# Designing an antibody Fv against a BON domain-containing protein

The target is a BON domain-containing protein from Cellulomonadaceae, or possibly one domain of it. The site combines a glycine-containing loop, an adjoining strand and part of a helix.

Target sequence: MADLDRARAAKARLRSDLAGRSGVSGVGIARGADGYHVRVNLERESDRTGVPGQVEGVPVDVRVSGTIRAGG

Starting Fv: VH: EVQLVQSGAEVKKPGESLKISCKGSGYTFTYYFIGWVRQMPGKGLEWMGDINIVLSKATYSEKFKVQVTISADKSISTAYLQWSSLKASDTAMYYCAREHNSGTRIAVKELDYWGQGTLVTVSS VL: DIVMTQTPLSLSVTPGQPASISCRSSQSLLLSNGINFLHWYLQKPGQSPQLLIYKASDRFSGVPDRFSGSGSGTDFTLKISRVEAEDVGVYYCSQVYQSPYTFGQGTKVEIK

A model of the two together, with the target as the first chain:
Amino acid sequence: MADLDRARAAKARLRSDLAGRSGVSGVGIARGADGYHVRVNLERESDRTGVPGQVEGVPVDVRVSGTIRAGG
Amino acid sequence: EVQLVQSGAEVKKPGESLKISCKGSGYTFTYYFIGWVRQMPGKGLEWMGDINIVLSKATYSEKFKVQVTISADKSISTAYLQWSSLKASDTAMYYCAREHNSGTRIAVKELDYWGQGTLVTVSS
Amino acid sequence: DIVMTQTPLSLSVTPGQPASISCRSSQSLLLSNGINFLHWYLQKPGQSPQLLIYKASDRFSGVPDRFSGSGSGTDFTLKISRVEAEDVGVYYCSQVYQSPYTFGQGTKVEIK
Repeated sequence: MADLDRARAAKARLRSDLAGRSGVSGVGIARGADGYHVRVNLERESDRTGVPGQVEGVPVDVRVSGTIRAGG
Repeated sequence: EVQLVQSGAEVKKPGESLKISCKGSGYTFTYYFIGWVRQMPGKGLEWMGDINIVLSKATYSEKFKVQVTISADKSISTAYLQWSSLKASDTAMYYCAREHNSGTRIAVKELDYWGQGTLVTVSS
Repeated sequence: DIVMTQTPLSLSVTPGQPASISCRSSQSLLLSNGINFLHWYLQKPGQSPQLLIYKASDRFSGVPDRFSGSGSGTDFTLKISRVEAEDVGVYYCSQVYQSPYTFGQGTKVEIK
């Protein structure tokens, strides 16, 4: 997990790297149990290609809206 | 030196539970994913899923999604593959591998270091 | 699922001679940025798989330069310029373009 300044830098970098890709609906910051991470929202699972699991030591949480379900 | 050391071979009966382990050393465990790969006797390789260690968030091949649970305990640099109810068809070699996530740009998820494998035998 | 098809499934090679393995995917593995999401692995007899080539053409650390990868999109080739005894085993191509990640059937390379 990382502090907020590192997460902001990672978000900016990832947003730049993903610029112009269809199917990326958002790149944001979220707080987890051990600090901040970047969140990438995708429209479909097939849009996940090449999206990293971390950027400069900051974790990336990839979410696919088409697979999100309410409750357990 | 990067090492992934897996738990030992298992002989089980159908219906029993099992949790096998993969311990990483020689690198920062939280910087990589751990992937799990099955090799049935005399067959090729099948990717089962992987886990983002820091987030404890697993991704599964749909084929294995309801069959196994992938988890991790980052405090002891260990990932797990778990069955709640084994079947004879689960008899296979199971490998863990470190999945490189590139860290700075496009992640190409190569499996760069592999564990020695855990042989699971399920027979009545 | 992306199907990975290797040819041949078996090779018997005289030491010192070249070998070539084809891998074909059921859909393109090329992302718009020019990267192919295709890797090659070797599983020597009785051993775990090991990474040889990633991104279609990049050799992993410690892999001899007699191994080379080429191709793009749906057609990929692994070449061994001079086969040595230590090169025996099963070679797998693998796609990581989309989940589930899949492997080819394997190509068994033997020395004759």

All structures and mutation effects here are computed predictions, not measurements. Binder residues carry H: for the heavy chain or L: for the light chain, and residues without a prefix are the target's. Numbering is sequential along each chain.

## The light chain at the target loop, and the heavy chain at the strand

The prediction for L:F37L is greatly impaired binding. In the starting design, L:F37 of CDR-L1 rests against T49 and G50 in the target loop. Leucine is also hydrophobic, but may cover this stretch less well than a flat ring. The variant cannot be placed reliably on the target, so the reason is uncertain, and the starting design stays.

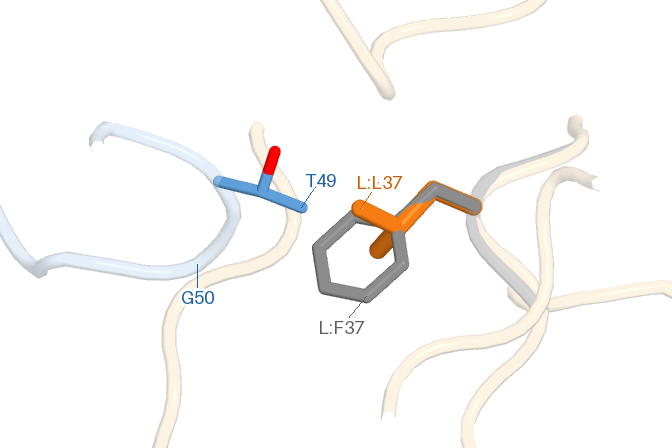
L:F37L is shown beside T49 and G50, with the old side chain gray, the new one orange and target residues blue. Each close-up shows one of several predicted models, with close polar atoms joined by dashes; some don't hold up in repeat predictions, and the text doesn't count them.

H:L55Y + H:T104Y + L:S99H likely makes a much poorer binder than the starting design. Beforehand, H:L55 of CDR-H2 lies against the target's H37, P59 and D61. H:T104 of CDR-H3 only grazes R13 and D17, as L:S99 of CDR-L3 does E45. All three side chains grow, so crowding is possible, but there is no dependable complex in which to trace it. The set is dropped.

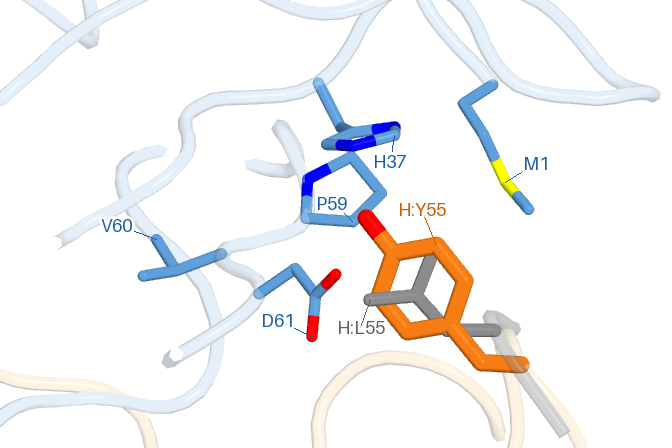
H:L55Y is shown with target residues M1, H37, P59, V60 and D61.

With H:L55F + L:L31F + L:Y97L, the binder is predicted to grip the target better. H:F55 keeps the leucine's partners and adds V60, while L:F31 in CDR-L1 keeps T49 and adds R21. L:L97 in CDR-L3 gives up packing against T49 but retains the backbone hydrogen bond, which needs no particular side chain.

Elsewhere, hydrogen bonds from H:Y31 to Q54 and from H:N52 to V60 disappear, as does the packing of H:N101 against G53. The broader surfaces of the two new rings plausibly outweigh these losses, though no single mutation can take the credit. All three are carried forward in the best design so far.

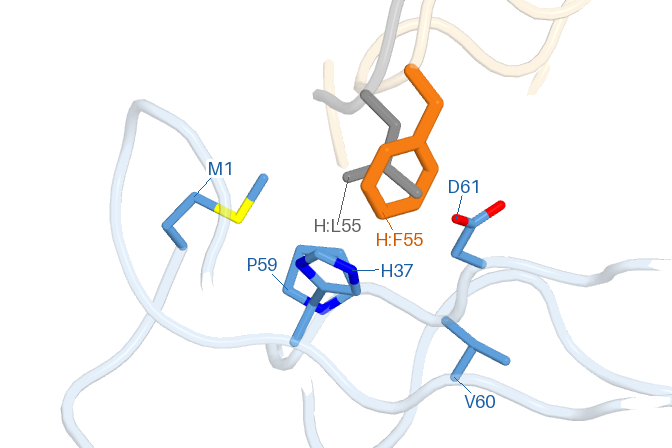
H:L55F is shown among target residues M1, H37, P59, V60 and D61.

## CDR-H2 along the target backbone, and CDR-H3 by the helix

The modelled interaction of the H:N52F variant loses strength against the best design so far. The asparagine, in CDR-H2, now only brushes V60, whereas phenylalanine settles against G53. H:Y31 and H:N101 gain contacts, but H:F33 loses its packing with G53, and H:G103 its backbone hydrogen bond with Q54. A bulky ring here seems to rearrange its neighbours while offering no hydrogen bond of its own. It is not kept.

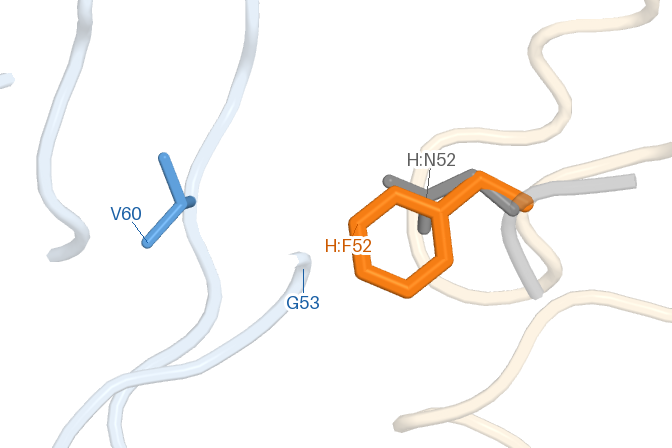
H:N52F is shown beside the target's G53 and V60.

The predicted affinity of the H:T104V variant is about the same as that of the best design so far. Threonine has no lasting contact here, and the similarly shaped valine just reaches R13 and D17 on the helix. The hydroxyl therefore appears to matter little. Threonine stays.

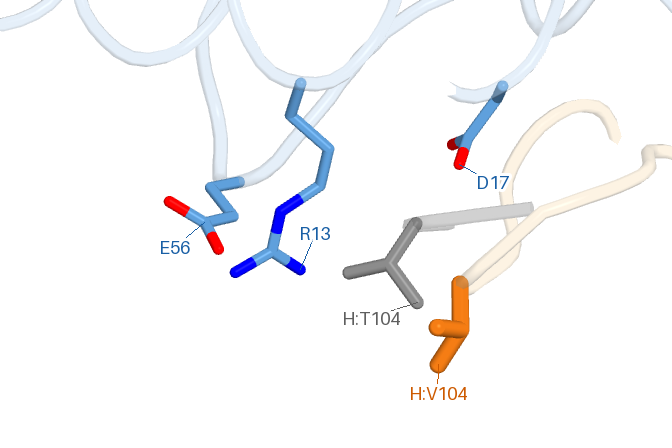
H:T104V is shown with the target's R13, D17 and E56.

For the H:N52Q variant, predicted binding improves. Where asparagine hardly reaches V60, glutamine forms hydrogen bonds to the backbone of both G53 and V60. One extra methylene apparently lets the same amide group bridge the loop and the strand. When a polar group falls just short of a partner, a longer side chain with the same chemistry is worth trying. This variant becomes the best design so far.

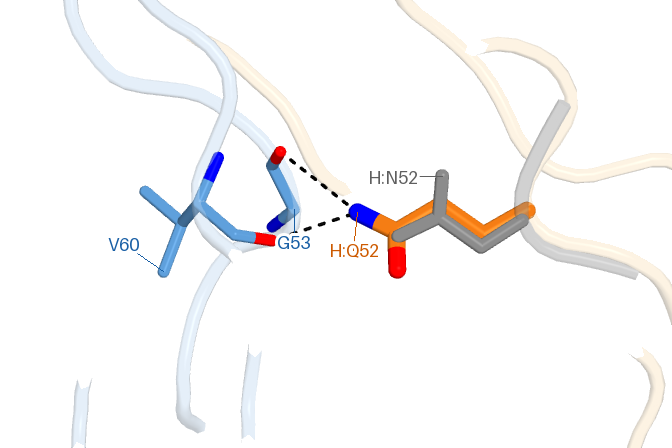
H:N52Q is shown with the target's G53 and V60.

The prediction for H:F55L + H:T104K + H:R105T is impaired binding. H:F55 by now spans the target's M1, H37, P59, V60 and D61, of which leucine retains only D61. In CDR-H3, H:R105 lies against D17 and forms a salt bridge with it, and the short, neutral threonine does neither. H:K104 gains a backbone hydrogen bond to R13, seemingly too little to offset the lost packing and charge pairing. None of the three is adopted.

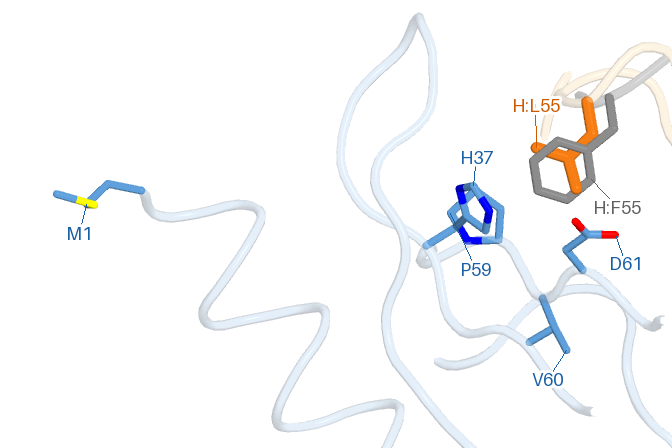
H:F55L is shown against target residues M1, H37, P59, V60 and D61.

H:Q52N + L:Y101I is expected to give a poorer binder than the best design so far. The shorter amide loses the hydrogen bonds to G53 and V60. Nearby, H:K57 loses its bond to the V62 backbone, and H:F55 leaves M1. Neither L:Y101 nor its replacement in CDR-L3 holds the target steadily. Given the earlier result for H:N52Q alone, the reversal is the likelier cause, although an indirect light-chain effect is possible. Both are set aside.

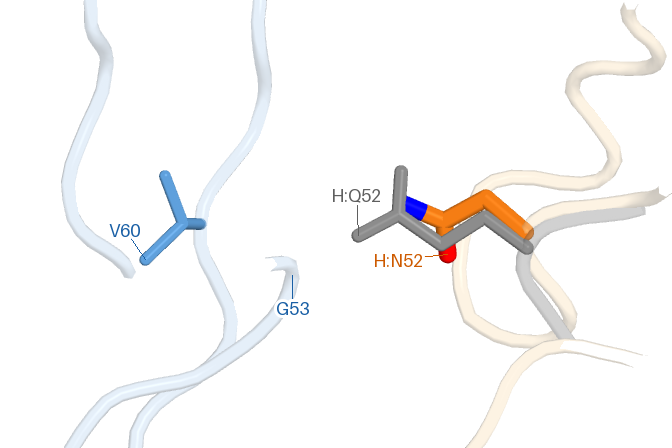
H:Q52N is shown near the target's G53 and V60.

## Aromatic and charged side chains across the CDRs

With H:F33E + H:F55I, the binder is predicted to grip the target far worse. H:F33 in CDR-H1 only skims G53, but glutamate puts a charge there with no evident partner. Isoleucine meanwhile removes the ring that covers the patch around P59. Either change could be responsible, since no trustworthy arrangement of the complex emerges. Neither is kept.

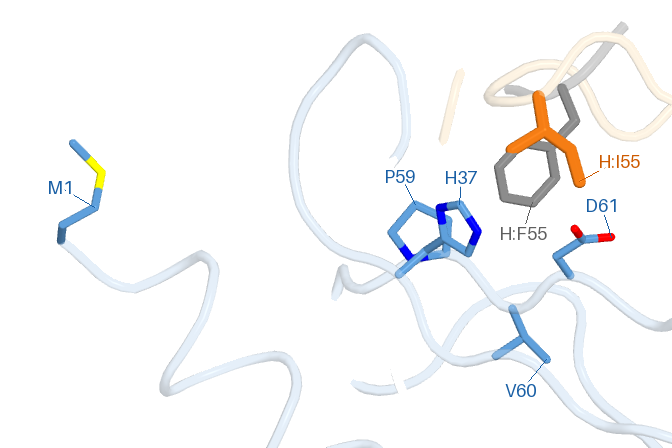
H:F55I is shown with target residues M1, H37, P59, V60 and D61.

The computed interaction of H:F55R + H:R105N + L:F37K loses a great deal of strength against the best design so far. The rings facing the P59 patch and the target loop both become flexible, positively charged side chains, and D17 loses its arginine partner. The variant's placement is too uncertain to show new contacts, but burying charges where rings used to pack is plausibly costly. It is discarded.

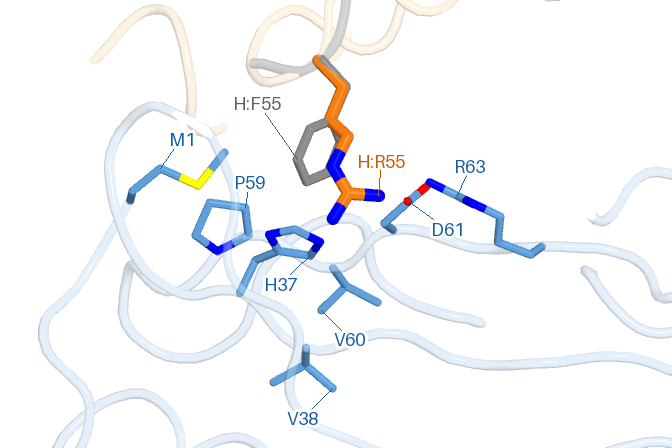
H:F55R is shown with target residues including H37, P59, D61 and R63.

The modelled affinity of the L:Y101F variant is about level with that of the best design so far. Neither ring makes a persistent target contact, so removing the hydroxyl breaks no interface bond. H:F55 also loses touch with M1, which suggests that this contact counts for little. Tyrosine is retained.

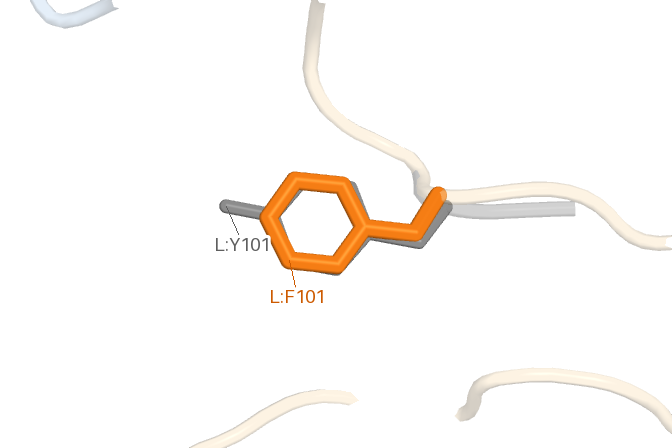
L:Y101F is shown, with no target residue close enough to draw.

For H:Q52F + H:K57E + H:S102V, predicted binding deteriorates sharply. H:K57 in CDR-H2 normally forms a salt bridge with D61 and a hydrogen bond to the V62 backbone, despite lying near the positive R63. Glutamate might suit R63, but should repel D61. The variant also removes the bridging amide of H:Q52 and alters H:S102, a CDR-H3 residue resting on Q54. Without a reliable complex these effects cannot be separated, and the set is dropped.

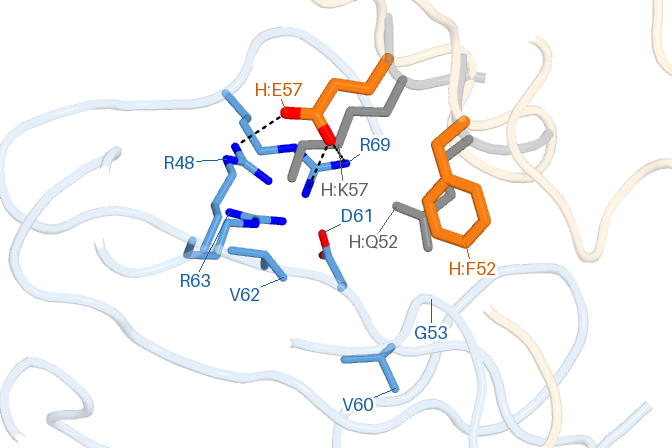
H:K57E and H:Q52F are shown with target residues including G53, V60, D61, V62 and R63.

## The edge of CDR-H3 and the contacts around D61

The prediction for H:T104K is essentially unaltered binding. Threonine has no stable partner, and lysine only grazes R13, whose like charge offers no salt bridge. As with valine, the position behaves like a tolerant edge of the interface. The best design so far is unchanged.

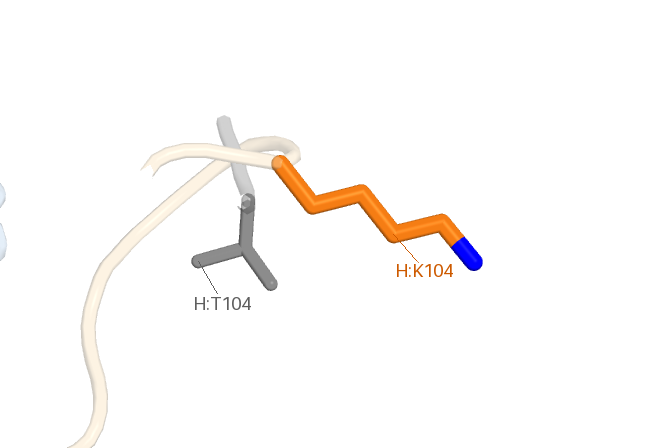
H:T104K is shown, with no target residue near enough to include.

H:K57M + H:N101S + L:L97Q is expected to give a poorer binder than the best design so far. The backbone hydrogen bonds from H:S101 in CDR-H3 to G53 and from L:Q97 to T49 survive the side-chain changes. Methionine, however, gives up the lysine's bonds to D61 and V62 and leans on R69 instead, while H:F55 loses M1. The missing lysine bonds are the most direct explanation, though that mutation is not tested alone. The variant is not kept.

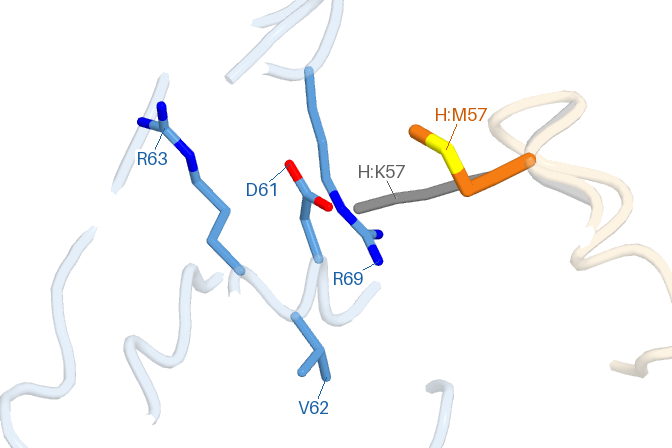
H:K57M is shown with the target's D61, V62, R63 and R69.

With H:T104K + H:E110D, the binder is predicted to grip the target better. H:K104 again just brushes R13, and neither H:E110 nor H:D110, also in CDR-H3, has a steady target partner. Elsewhere, H:A107 gains packing against G50, while L:F37 loses G50 and L:F31 loses R21.

These contacts do not clearly explain the gain. Because H:T104K alone is neutral, the shorter acid probably contributes, by itself or with the lysine, perhaps by adjusting the shape of CDR-H3. Both mutations join the best design so far.

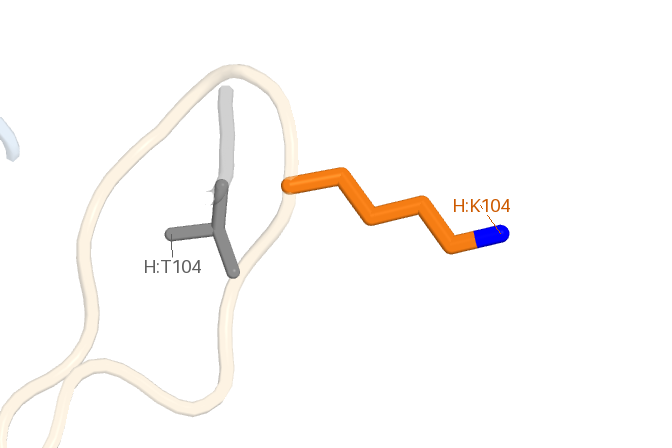
H:T104K is shown in this double variant, with no target residue close enough to draw.

## The T49 loop and the P59 patch

The modelled interaction of the L:F37R variant is far weaker than that of the best design so far. Phenylalanine sits against T49, whereas arginine merely grazes G50, and the binder shifts on the target. H:F33 and L:F31 pick up packing, but H:A107 loses its backbone hydrogen bond to G50, and H:F55 comes away from M1 and V60. Since leucine also fares badly here, the ring appears to help seat the whole Fv. It stays.

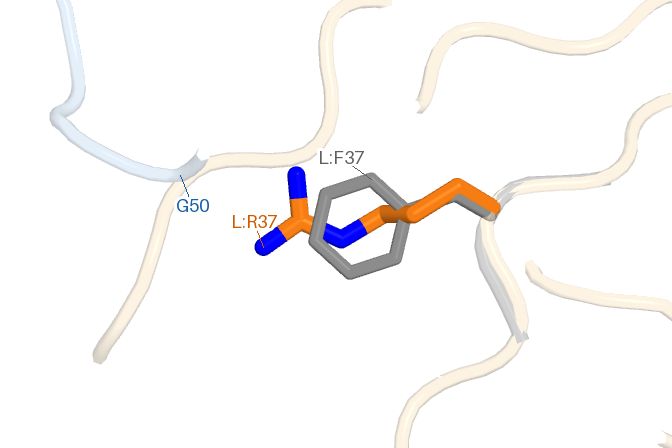
L:F37R is shown beside the target's G50.

The computed affinity of the H:F55I variant is far lower than that of the best design so far. Of the patch formed by the target's M1, H37, P59, V60 and D61, isoleucine reaches only D61. New packing of H:F33 against G53 does not compensate. This single mutation suggests that hydrophobicity is not enough, because a side chain branched close to its backbone cannot spread as a ring does. It is not adopted.

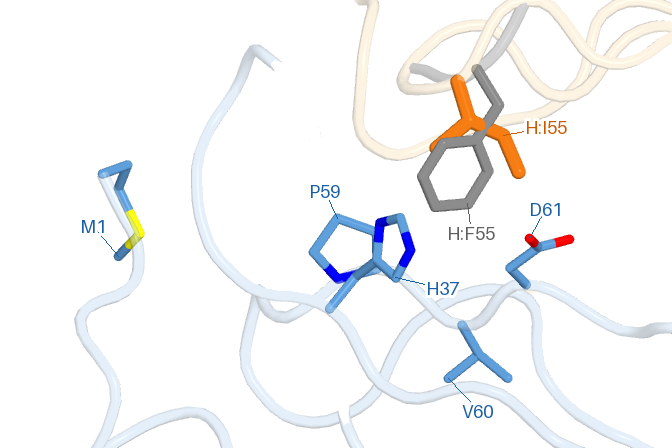
H:F55I is shown facing target residues M1, H37, P59, V60 and D61.

For the H:F55N variant, predicted binding deteriorates greatly. Asparagine touches D61 and forms a hydrogen bond with it, but leaves the rest of the patch. The binder shifts, bringing H:Y31 against Q54 and L:F37 against G50, and placing H:K57 near the positive R48 instead of R63. The new hydrogen bond seems a poor exchange for broad packing, and phenylalanine is kept.

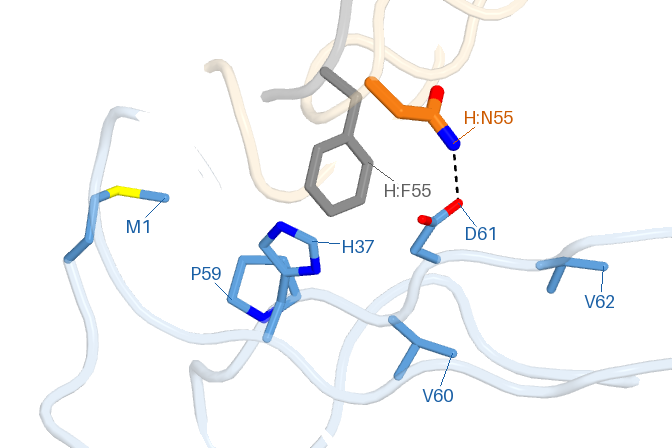
H:F55N is shown with target residues M1, H37, P59, V60, D61 and V62.

## The whole interface

The best design overall carries H:N52Q + H:L55F + H:T104K + H:E110D + L:L31F + L:Y97L. It is predicted to bind far better than the starting Fv, and its interface is modelled with confidence.

Final Fv: VH: EVQLVQSGAEVKKPGESLKISCKGSGYTFTYYFIGWVRQMPGKGLEWMGDIQIVFSKATYSEKFKVQVTISADKSISTAYLQWSSLKASDTAMYYCAREHNSGKRIAVKDLDYWGQGTLVTVSS VL: DIVMTQTPLSLSVTPGQPASISCRSSQSLLFSNGINFLHWYLQKPGQSPQLLIYKASDRFSGVPDRFSGSGSGTDFTLKISRVEAEDVGVYYCSQVLQSPYTFGQGTKVEIK

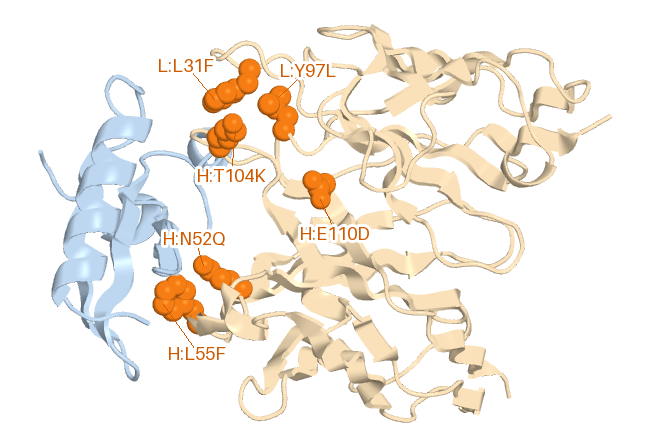
The final complex is shown with the target pale blue, the binder pale orange and the side chains that differ from the start as orange spheres.

Along the target strand, the predictions favor three kinds of side chain in CDR-H2. H:F55 supplies a flat, nonpolar ring over the P59 patch, and H:Q52 an amide long enough to reach the backbones of G53 and V60. H:K57 supplies a positive charge for D61, as H:R105 in CDR-H3 does for D17 on the helix, although support for these two comes only from combined mutations. A further salt bridge, from framework residue H:K74 to D34, is untested.

At the target loop, the predictions favor keeping the ring of L:F37, which joins L:F31 and L:L97 around T49 while H:I106 and H:A107 cover G50. The H:T104 position tolerates valine or lysine, and lysine there is favored together with H:D110.

The predictions argue against replacing H:F55 or L:F37 with aliphatic, polar or charged side chains, against a shorter amide or a bulky ring in place of H:Q52, and, more tentatively, against removing the positive partners of D61 and D17.